# Side-chain swaps in a minibinder for a WXG100 protein

A tyrosine sits near the end of the target's last helix, offering a ring to lean on and a hydroxyl for hydrogen bonding. It belongs to a WXG100 family type VII secretion target from Eubacteriales, paired here with a 72-residue, two-helix minibinder. All structures and binding effects below are computed predictions, not laboratory measurements.

Target: MGNKFDFETANDLCELLKTASETMESENQKIQNNFIALHETFKDKAYDEFQSDFNAADRTMSKIIADLREIHKALSDYKTRLMDAI

Starting binder: MSKPEKEIEEIVEQLEKLKEITYESGAADDELEELFDELERIYENAKKDLKIYNPTVDRFNKFAGGDEDEEQ

Modelled complex:
């Protein structure tokens, strides 16, 4: 009678993972562009202190994005293998 | 709630739905359970990280943009 794995629910999760990673990357890129523009306008000690915090925030978001992309690929690959084995 | 937090909460809601269906149907295998565990770890780490990320970005946006949205 076939596998009871719910491909529709899994597909929806894959789409959320993909969409979330793309949205987060787009928003983080906008923030990066704003920071670069600010540096061209201000070159003082306050800006330098923001740079350290901003770089840490960028690394944090980049890790979240990378993790979402990794699990999206893993779930997509699992789903494809299961589909092929039916 | 910030936009990244909303995205991550939606992912977890869908993960819980998939887990419930998978366990009720008996379709879980070791690889799928490991994927569930990994996504749960990513979610917990992201929640922690966003508590630091969001205030930092908020402060930066106010520094860069000022308070131009103020209602008259």
């Amino acid at each position: 009678m076939g596998n009871k794995f719910d491909f529709e629910t899994a597909n929806d999760l894959c789409e959320l993972l993909k969409t979330a990673s793309e949205t987060m990357e787009s928003e983080n890129q906008k923030i990066q562009n704003n920071f670069i523009a600010l540096h061209e306008t201000f070159k003082d000690k306050a800006y330098d202190e923001f740079q350290s915090d901003f770089n840490a925030a960028d690394r944090t978001m980049s890790k979240i994005i990378a993790d979402l992309r990794e699990i999206h690929k893993a779930l997509s690959d699992y789903k494809t293998r299961l589909m092929d084995a039916i | 709630m910030s936009k990244p937090e909303k995205e991550i909460e939606e992912i977890v809601e869908q993960l819980e739905k998939l887990k419930e269906i998978t366990y009720e149907s008996g379709a879980a295998d070791d690889e799928l359970e490991e994927l569930f565990d990994e996504l749960e770890r990513i979610y917990e780490n992201a929640k922690k990280d966003l508590k630091i990320y969001n205030p930092t970005v908020d402060r930066f946006n106010k520094f860069a943009g000022g308070d131009e949205d103020e209602e008259q």

Each design makes two swaps in the best binder so far.

## T22S/E38L

Binder Thr22 has no steady target contact, while Glu38 touches target Ile71 near the like-charged Glu70.

Q: Gain, loss or no change in predicted binding?

A: Essentially no change, so the starting binder stays. Ser22 also makes no steady contact, and Leu38 still touches Ile71. Removing the charge brings no evident benefit, which suggests that any repulsion here is mild.

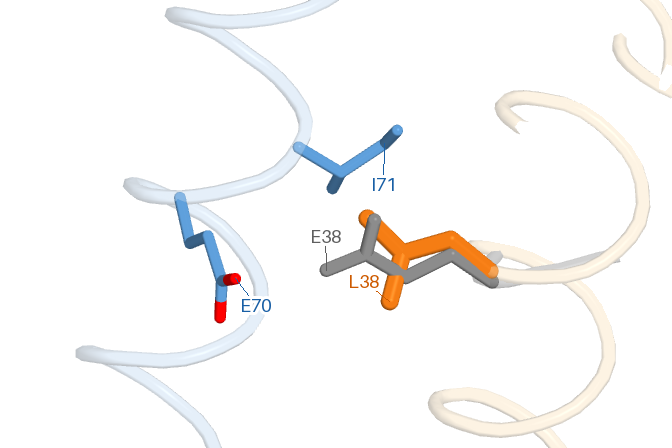
E38L is shown with target Glu70 and Ile71, with the old side chain gray, the new one orange and target residues blue. The close-ups each come from a single predicted structure, whose polar contacts are dashed; the description keeps to bonds found in a majority of the models.

## I21N/A46L

Binder Ile21 rests on target Asp6 and Thr9, and Ala46 on target Ile64.

Q: Is this pair predicted to gain affinity?

A: No, predicted affinity falls. Asn21 hydrogen-bonds to Asp6 but leaves Thr9, and binder Gln14 loses its bond to Thr9's backbone. Leu46 still touches only Ile64. Either the loosening around Thr9 or the extra bulk could be responsible.

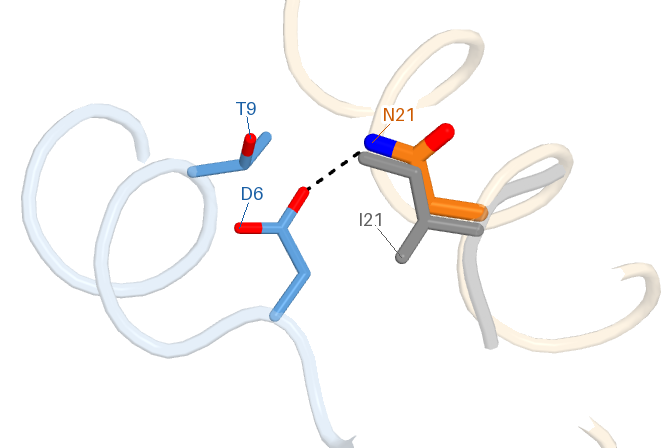
I21N appears beside target Asp6 and Thr9.

## Q14E/F63Y

Binder Gln14 hydrogen-bonds to the target's Thr9 backbone and touches Asp12, Leu13 and Leu16. Binder Phe63 meets target Leu38, Phe42 and Phe50.

Q: True or false: this design and the starting binder are predicted to bind about equally?

A: False; it is predicted to bind better and becomes the best design so far. Glu14 loses the backbone bond but touches all four residues, despite sharing Asp12's charge. Tyr63 meets target Leu38, Ala46 and Phe50 and hydrogen-bonds to Asp44, while binder Glu7 bonds to target Thr23. The new bonds may help, but neither swap can be credited alone.

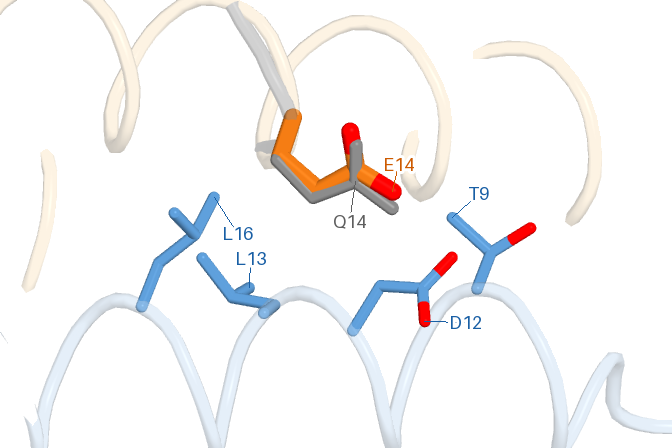
Q14E is drawn with target Thr9, Asp12, Leu13 and Leu16.

## E38H/I42N

In the binder's second helix, Glu38 touches target Ile71, and Ile42 lies against target Asp67 and Ile71.

Q: Might these swaps make a weaker binder?

A: Yes, a far weaker one in the prediction. His38 touches target Glu70 and Ile71, and Asn42 keeps isoleucine's neighbors, so the contacts alone do not explain it. Plausibly, a polar amide makes a poor cover for hydrophobic Ile71.

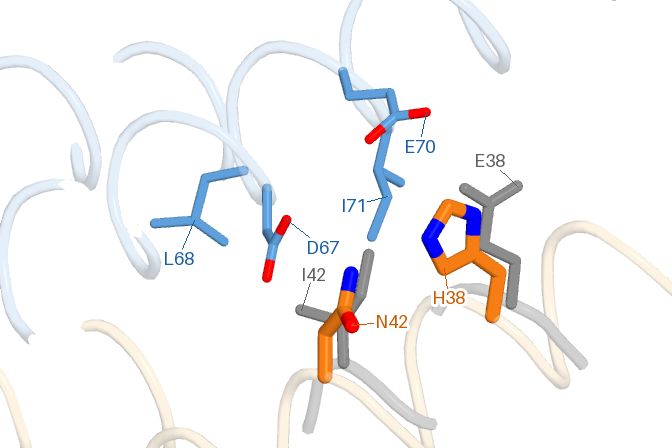
E38H/I42N is shown with target Asp67, Leu68, Glu70 and Ile71.

## E31A/Y53F

Binder Glu31 leans on the target's tyrosine, Tyr78, and forms a salt bridge with Arg81. Binder Tyr53 hydrogen-bonds to target Asn28 and touches Ala57 and Met61.

Q: Does modelled binding rise, fall or hold?

A: It falls sharply. Ala31 keeps Tyr78 but loses the salt bridge. Phe53 adds target Ile31 to its neighbors but has no hydroxyl for Asn28. Either missing polar interaction could matter.

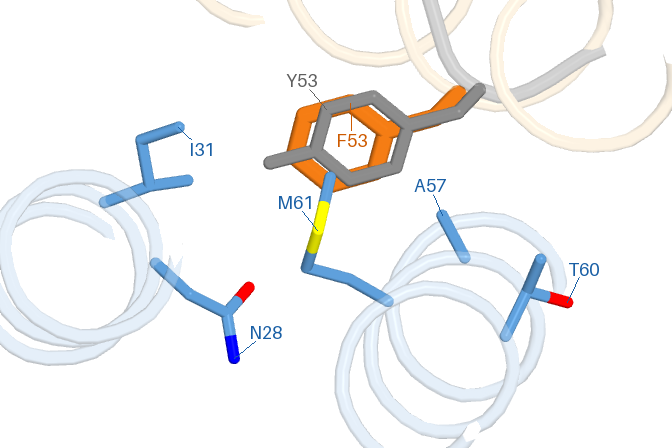
Y53F sits among target Asn28, Ile31, Ala57, Thr60 and Met61.

## E14S/A46M

Binder Glu14 spans target Thr9, Asp12, Leu13 and Leu16, while Ala46 faces target Ile64.

Q: Do these swaps improve computed affinity?

A: No, they greatly reduce it. Ser14 reaches only Leu13, and Met46 touches target Leu68 as well as Ile64. Serine is probably too short to cover its patch, and methionine may crowd a space that suits alanine.

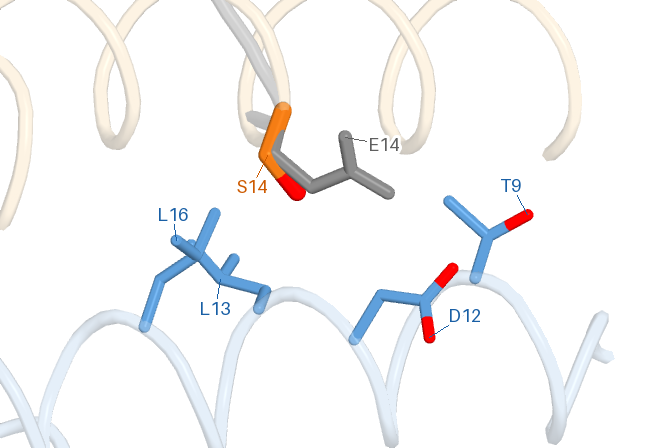
E14S appears with target Thr9, Asp12, Leu13 and Leu16.

## L32T/R59E

Binder Leu32 nestles against target Phe5 and Tyr78. Binder Arg59 touches target Phe50 and forms a salt bridge with Asp53.

Q: True or false: predicted binding roughly matches the best design so far?

A: False; it is far worse. Thr32 hydrogen-bonds to Tyr78 but gives up the packing against both rings. Glu59 only grazes Phe50 and loses the bridge. Lost hydrophobic contact and an acid placed near Asp53 are both plausible causes.

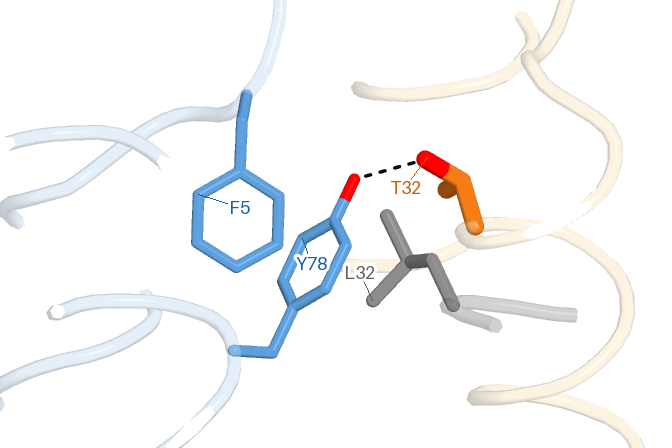
L32T is shown beside target Phe5 and Tyr78.

## I21W/L32Q

Binder Ile21 currently touches target Asp6, and Leu32 contacts target Phe5 and Tyr78.

Q: Would you expect a weaker binder?

A: Yes, it is predicted to be weaker. Trp21 finds no new partner for all its size, and Gln32 keeps Tyr78 but loses Phe5. Both polar replacements for Leu32 let go of Phe5, suggesting that this aromatic corner prefers a hydrophobic side chain.

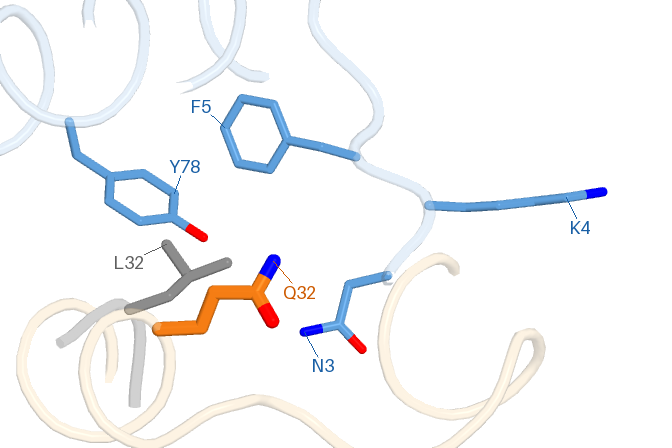
L32Q is drawn with target Asn3, Lys4, Phe5 and Tyr78.

## V12Y/T56I

Binder Val12, in the first helix, has no lasting target contact. Thr56, in the second, touches target Asp53 and Ala57.

Q: Is the prediction a gain, a loss or no change?

A: A gain, and both swaps are carried forward with Q14E/F63Y. Tyr12 has no lasting contact either, and Ile56 keeps the same neighbors, so the contacts offer no clear explanation. Isoleucine may suit Ala57's methyl group better, or favor the helix.

Binder Ala27 now touches target Lys4, and binder Tyr53 loses its bond to target Asn28, which therefore seems dispensable.

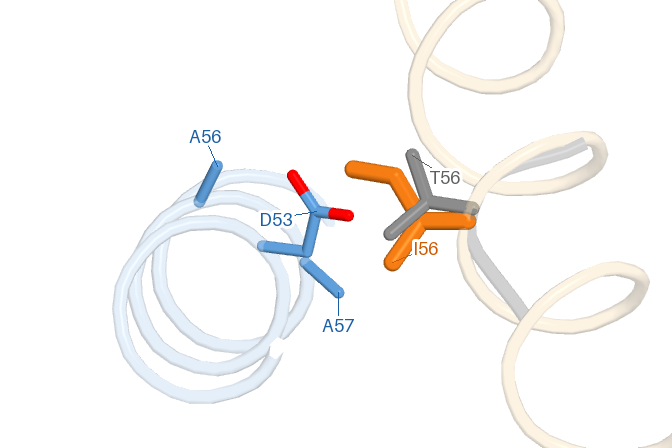
T56I appears beside target Asp53, Ala56 and Ala57.

## L35W/Y53S

Binder Leu35 fits against target Ala74, Leu75 and Tyr78, while Tyr53 covers target Ala57 and Met61.

Q: Is this a gain-of-affinity pair?

A: No, modelled affinity drops steeply. Trp35 picks up target Leu13 and Ile71 but leaves Tyr78, and Ser53 no longer reaches Met61. The tryptophan may be too large for its space, the serine too small, or both.

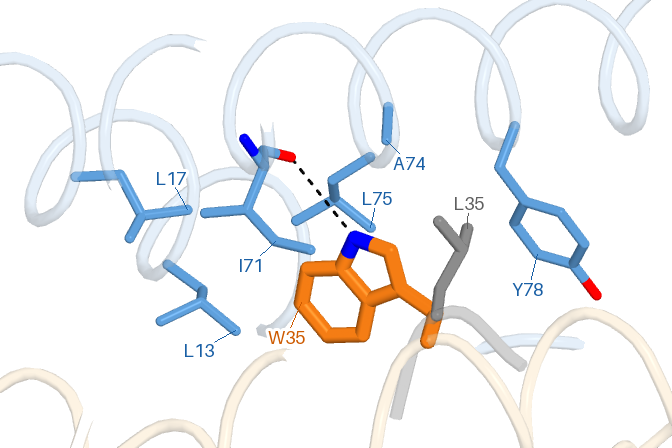
L35W sits among target Leu13, Leu17, Ile71, Ala74, Leu75 and Tyr78.

## K3N/L15V

In the binder's first helix, Lys3 touches target Thr23 and Leu15 touches target Leu13.

Q: True or false: computed binding stays about the same?

A: False; it gets worse. Asn3 makes no steady contact. Val15 still meets Leu13, but binder Leu39 no longer does. The shorter side chains may loosen the fit, and valine is also less comfortable in a helix than leucine.

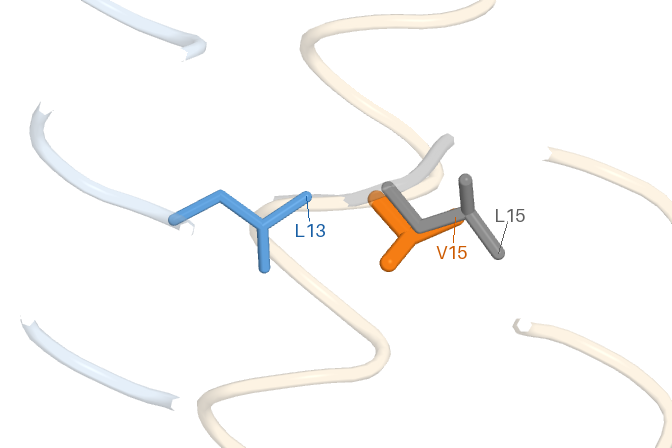
L15V is shown against target Leu13.

## E10Y/G26Q

Binder Glu10 only brushes target Leu16, and Gly26, in the binder's loop, has no steady partner.

Q: Does the prediction make this a weaker binder?

A: Not weaker, just about equivalent, and neither swap is kept. Tyr10 settles onto Leu16, and Gln26 skims target Asn3. The added contact may be too peripheral to count.

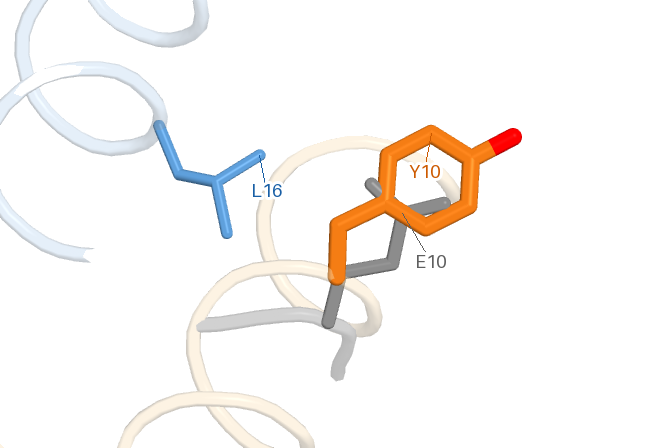
E10Y appears next to target Leu16.

## L18H/E31I

Binder Leu18 rests on target Thr9 and Ala10, while Glu31 engages target Tyr78 and Arg81.

Q: Gain, loss or no change in modelled affinity?

A: A loss. His18 keeps its neighbors, adds target Phe5 and hydrogen-bonds to Thr9. Binder Ile31 touches Tyr78 but cannot pair with Arg81. The missing salt bridge may outweigh the additions, though partly burying histidine could also be costly.

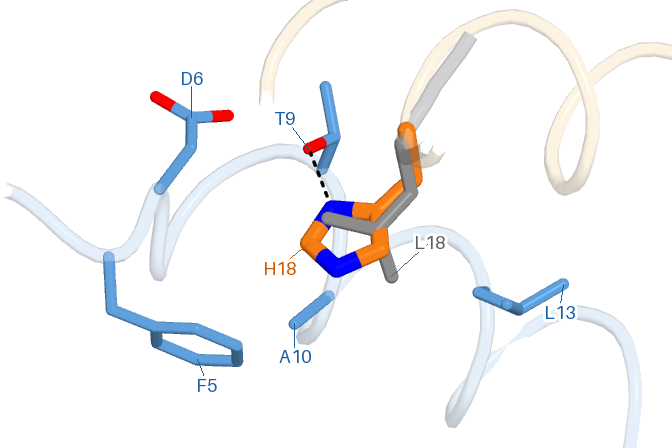
L18H is drawn with target Phe5, Asp6, Thr9, Ala10 and Leu13.

## E31Y/I56N

Binder Glu31 pairs with target Arg81 beside Tyr78, and Ile56 lies on target Asp53 and Ala57.

Q: Is affinity expected to improve?

A: No, it is predicted to decline. Tyr31 touches Tyr78 without a salt bridge, and binder Leu35 slips off that ring. Asn56 has no steady contact. Both ends of the helix lose interactions, so either swap could be the cause.

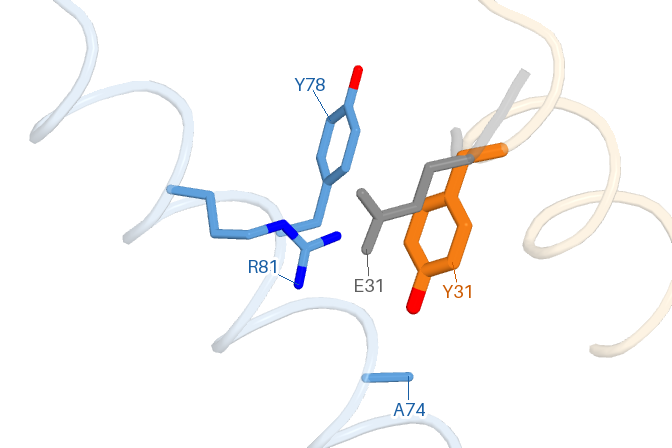
E31Y is shown with target Ala74, Tyr78 and Arg81.

## I21T/A27G

Binder Ile21 touches target Asp6 and Thr9, and Ala27, in the binder's loop, touches target Lys4.

Q: True or false: this design is predicted to bind about as well as the best design so far?

A: True, and the swaps are not kept. Thr21 hydrogen-bonds to Asp6 and leaves Thr9, while Gly27 releases Lys4. Asn21 makes the same trade in I21N/A46L, hinting that Leu46 may be the costly swap there.

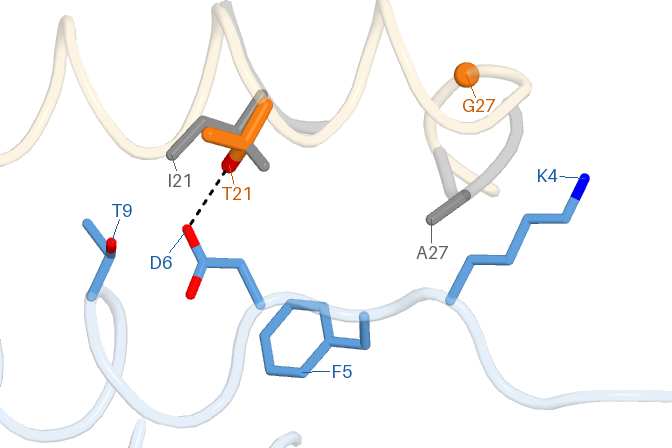
I21T/A27G appears with target Lys4, Phe5, Asp6 and Thr9.

## E31V/L50T

Binder Glu31 contacts target Tyr78 and Arg81, and Leu50 presses against target Ile64.

Q: Could this pair weaken predicted binding?

A: Yes, by a large margin. Val31 keeps Tyr78 but loses the salt bridge, and Thr50 hardly reaches Ile64. Losing hydrophobic cover may compound the loss of the charge pair.

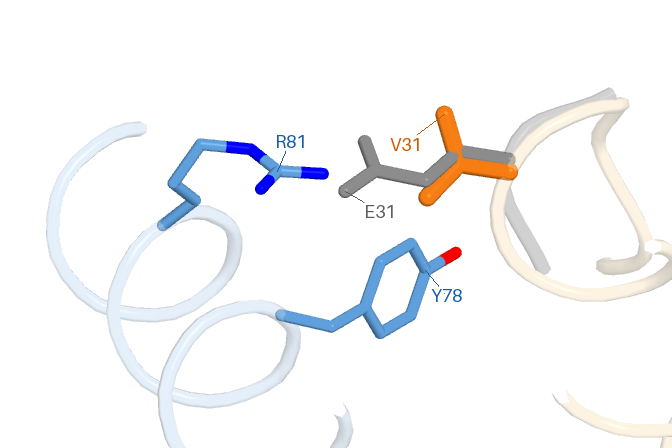
E31V is drawn beside target Tyr78 and Arg81.

## E31D/R59N

Both binder residues form salt bridges, Glu31 with target Arg81 and Arg59 with target Asp53.

Q: Gain, loss or no change in computed binding?

A: No real change, so the best design so far stands. Asp31 keeps both the Tyr78 contact and the bridge to Arg81. Asn59 loses its bridge and just brushes target Phe50. This suggests that charge matters more than length at position 31, and that the Asp53 bridge is expendable.

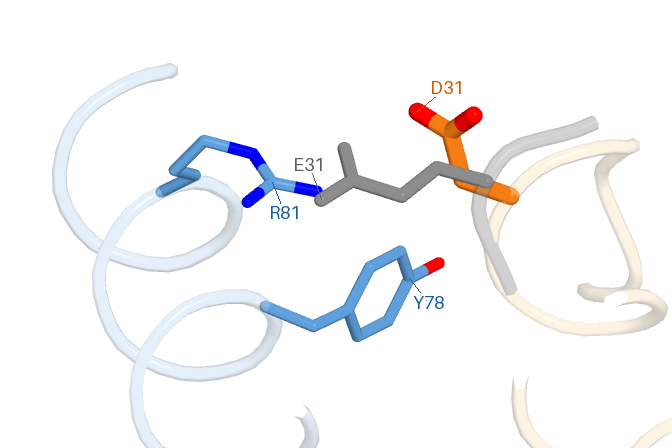
E31D is shown with target Tyr78 and Arg81.

## V12Y/Q14E/T56I/F63Y and what the target wants

The best design overall carries these four swaps. It is predicted to bind better than the start, with a confidently modelled interface.

Final binder: MSKPEKEIEEIYEELEKLKEITYESGAADDELEELFDELERIYENAKKDLKIYNPIVDRFNKYAGGDEDEEQ

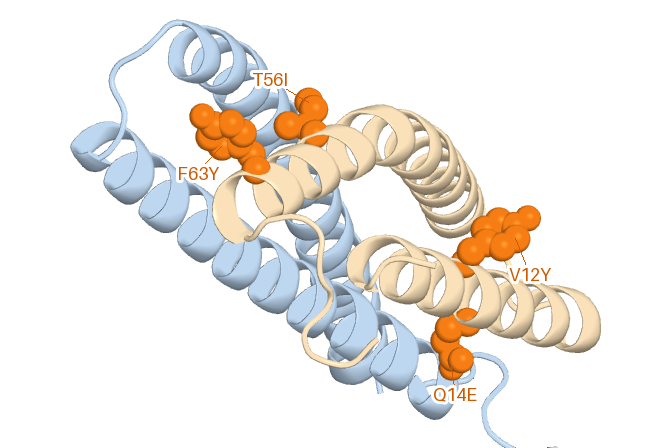
The final complex shows the target in pale blue and the binder in pale orange, with side chains changed from the start as orange spheres.

The predictions favor a long hydrophobic face on the binder: Leu32 and Leu35 around target Tyr78, Ile42 on target Ile71, Leu50 on target Ile64, Tyr53 on target Met61 and Ile56 on target Ala57. They also favor an acid at binder position 31, opposite target Arg81, since every design without one fares worse. On the first helix, a long side chain at position 14 and leucines at 15 and 18 appear to suit the target's Thr9 to Leu16 stretch. Tyrosines at binder positions 12 and 63 arrive with improvements, although the first makes no steady contact and the second ends up touching only target Phe50.

Because the swaps come in pairs, each preference is an inference. With that caution, the predictions argue against polar replacements at binder positions 32, 42, 50 and 56, extra bulk at 35 and 46, and side chains as short as serine at 14 and 53.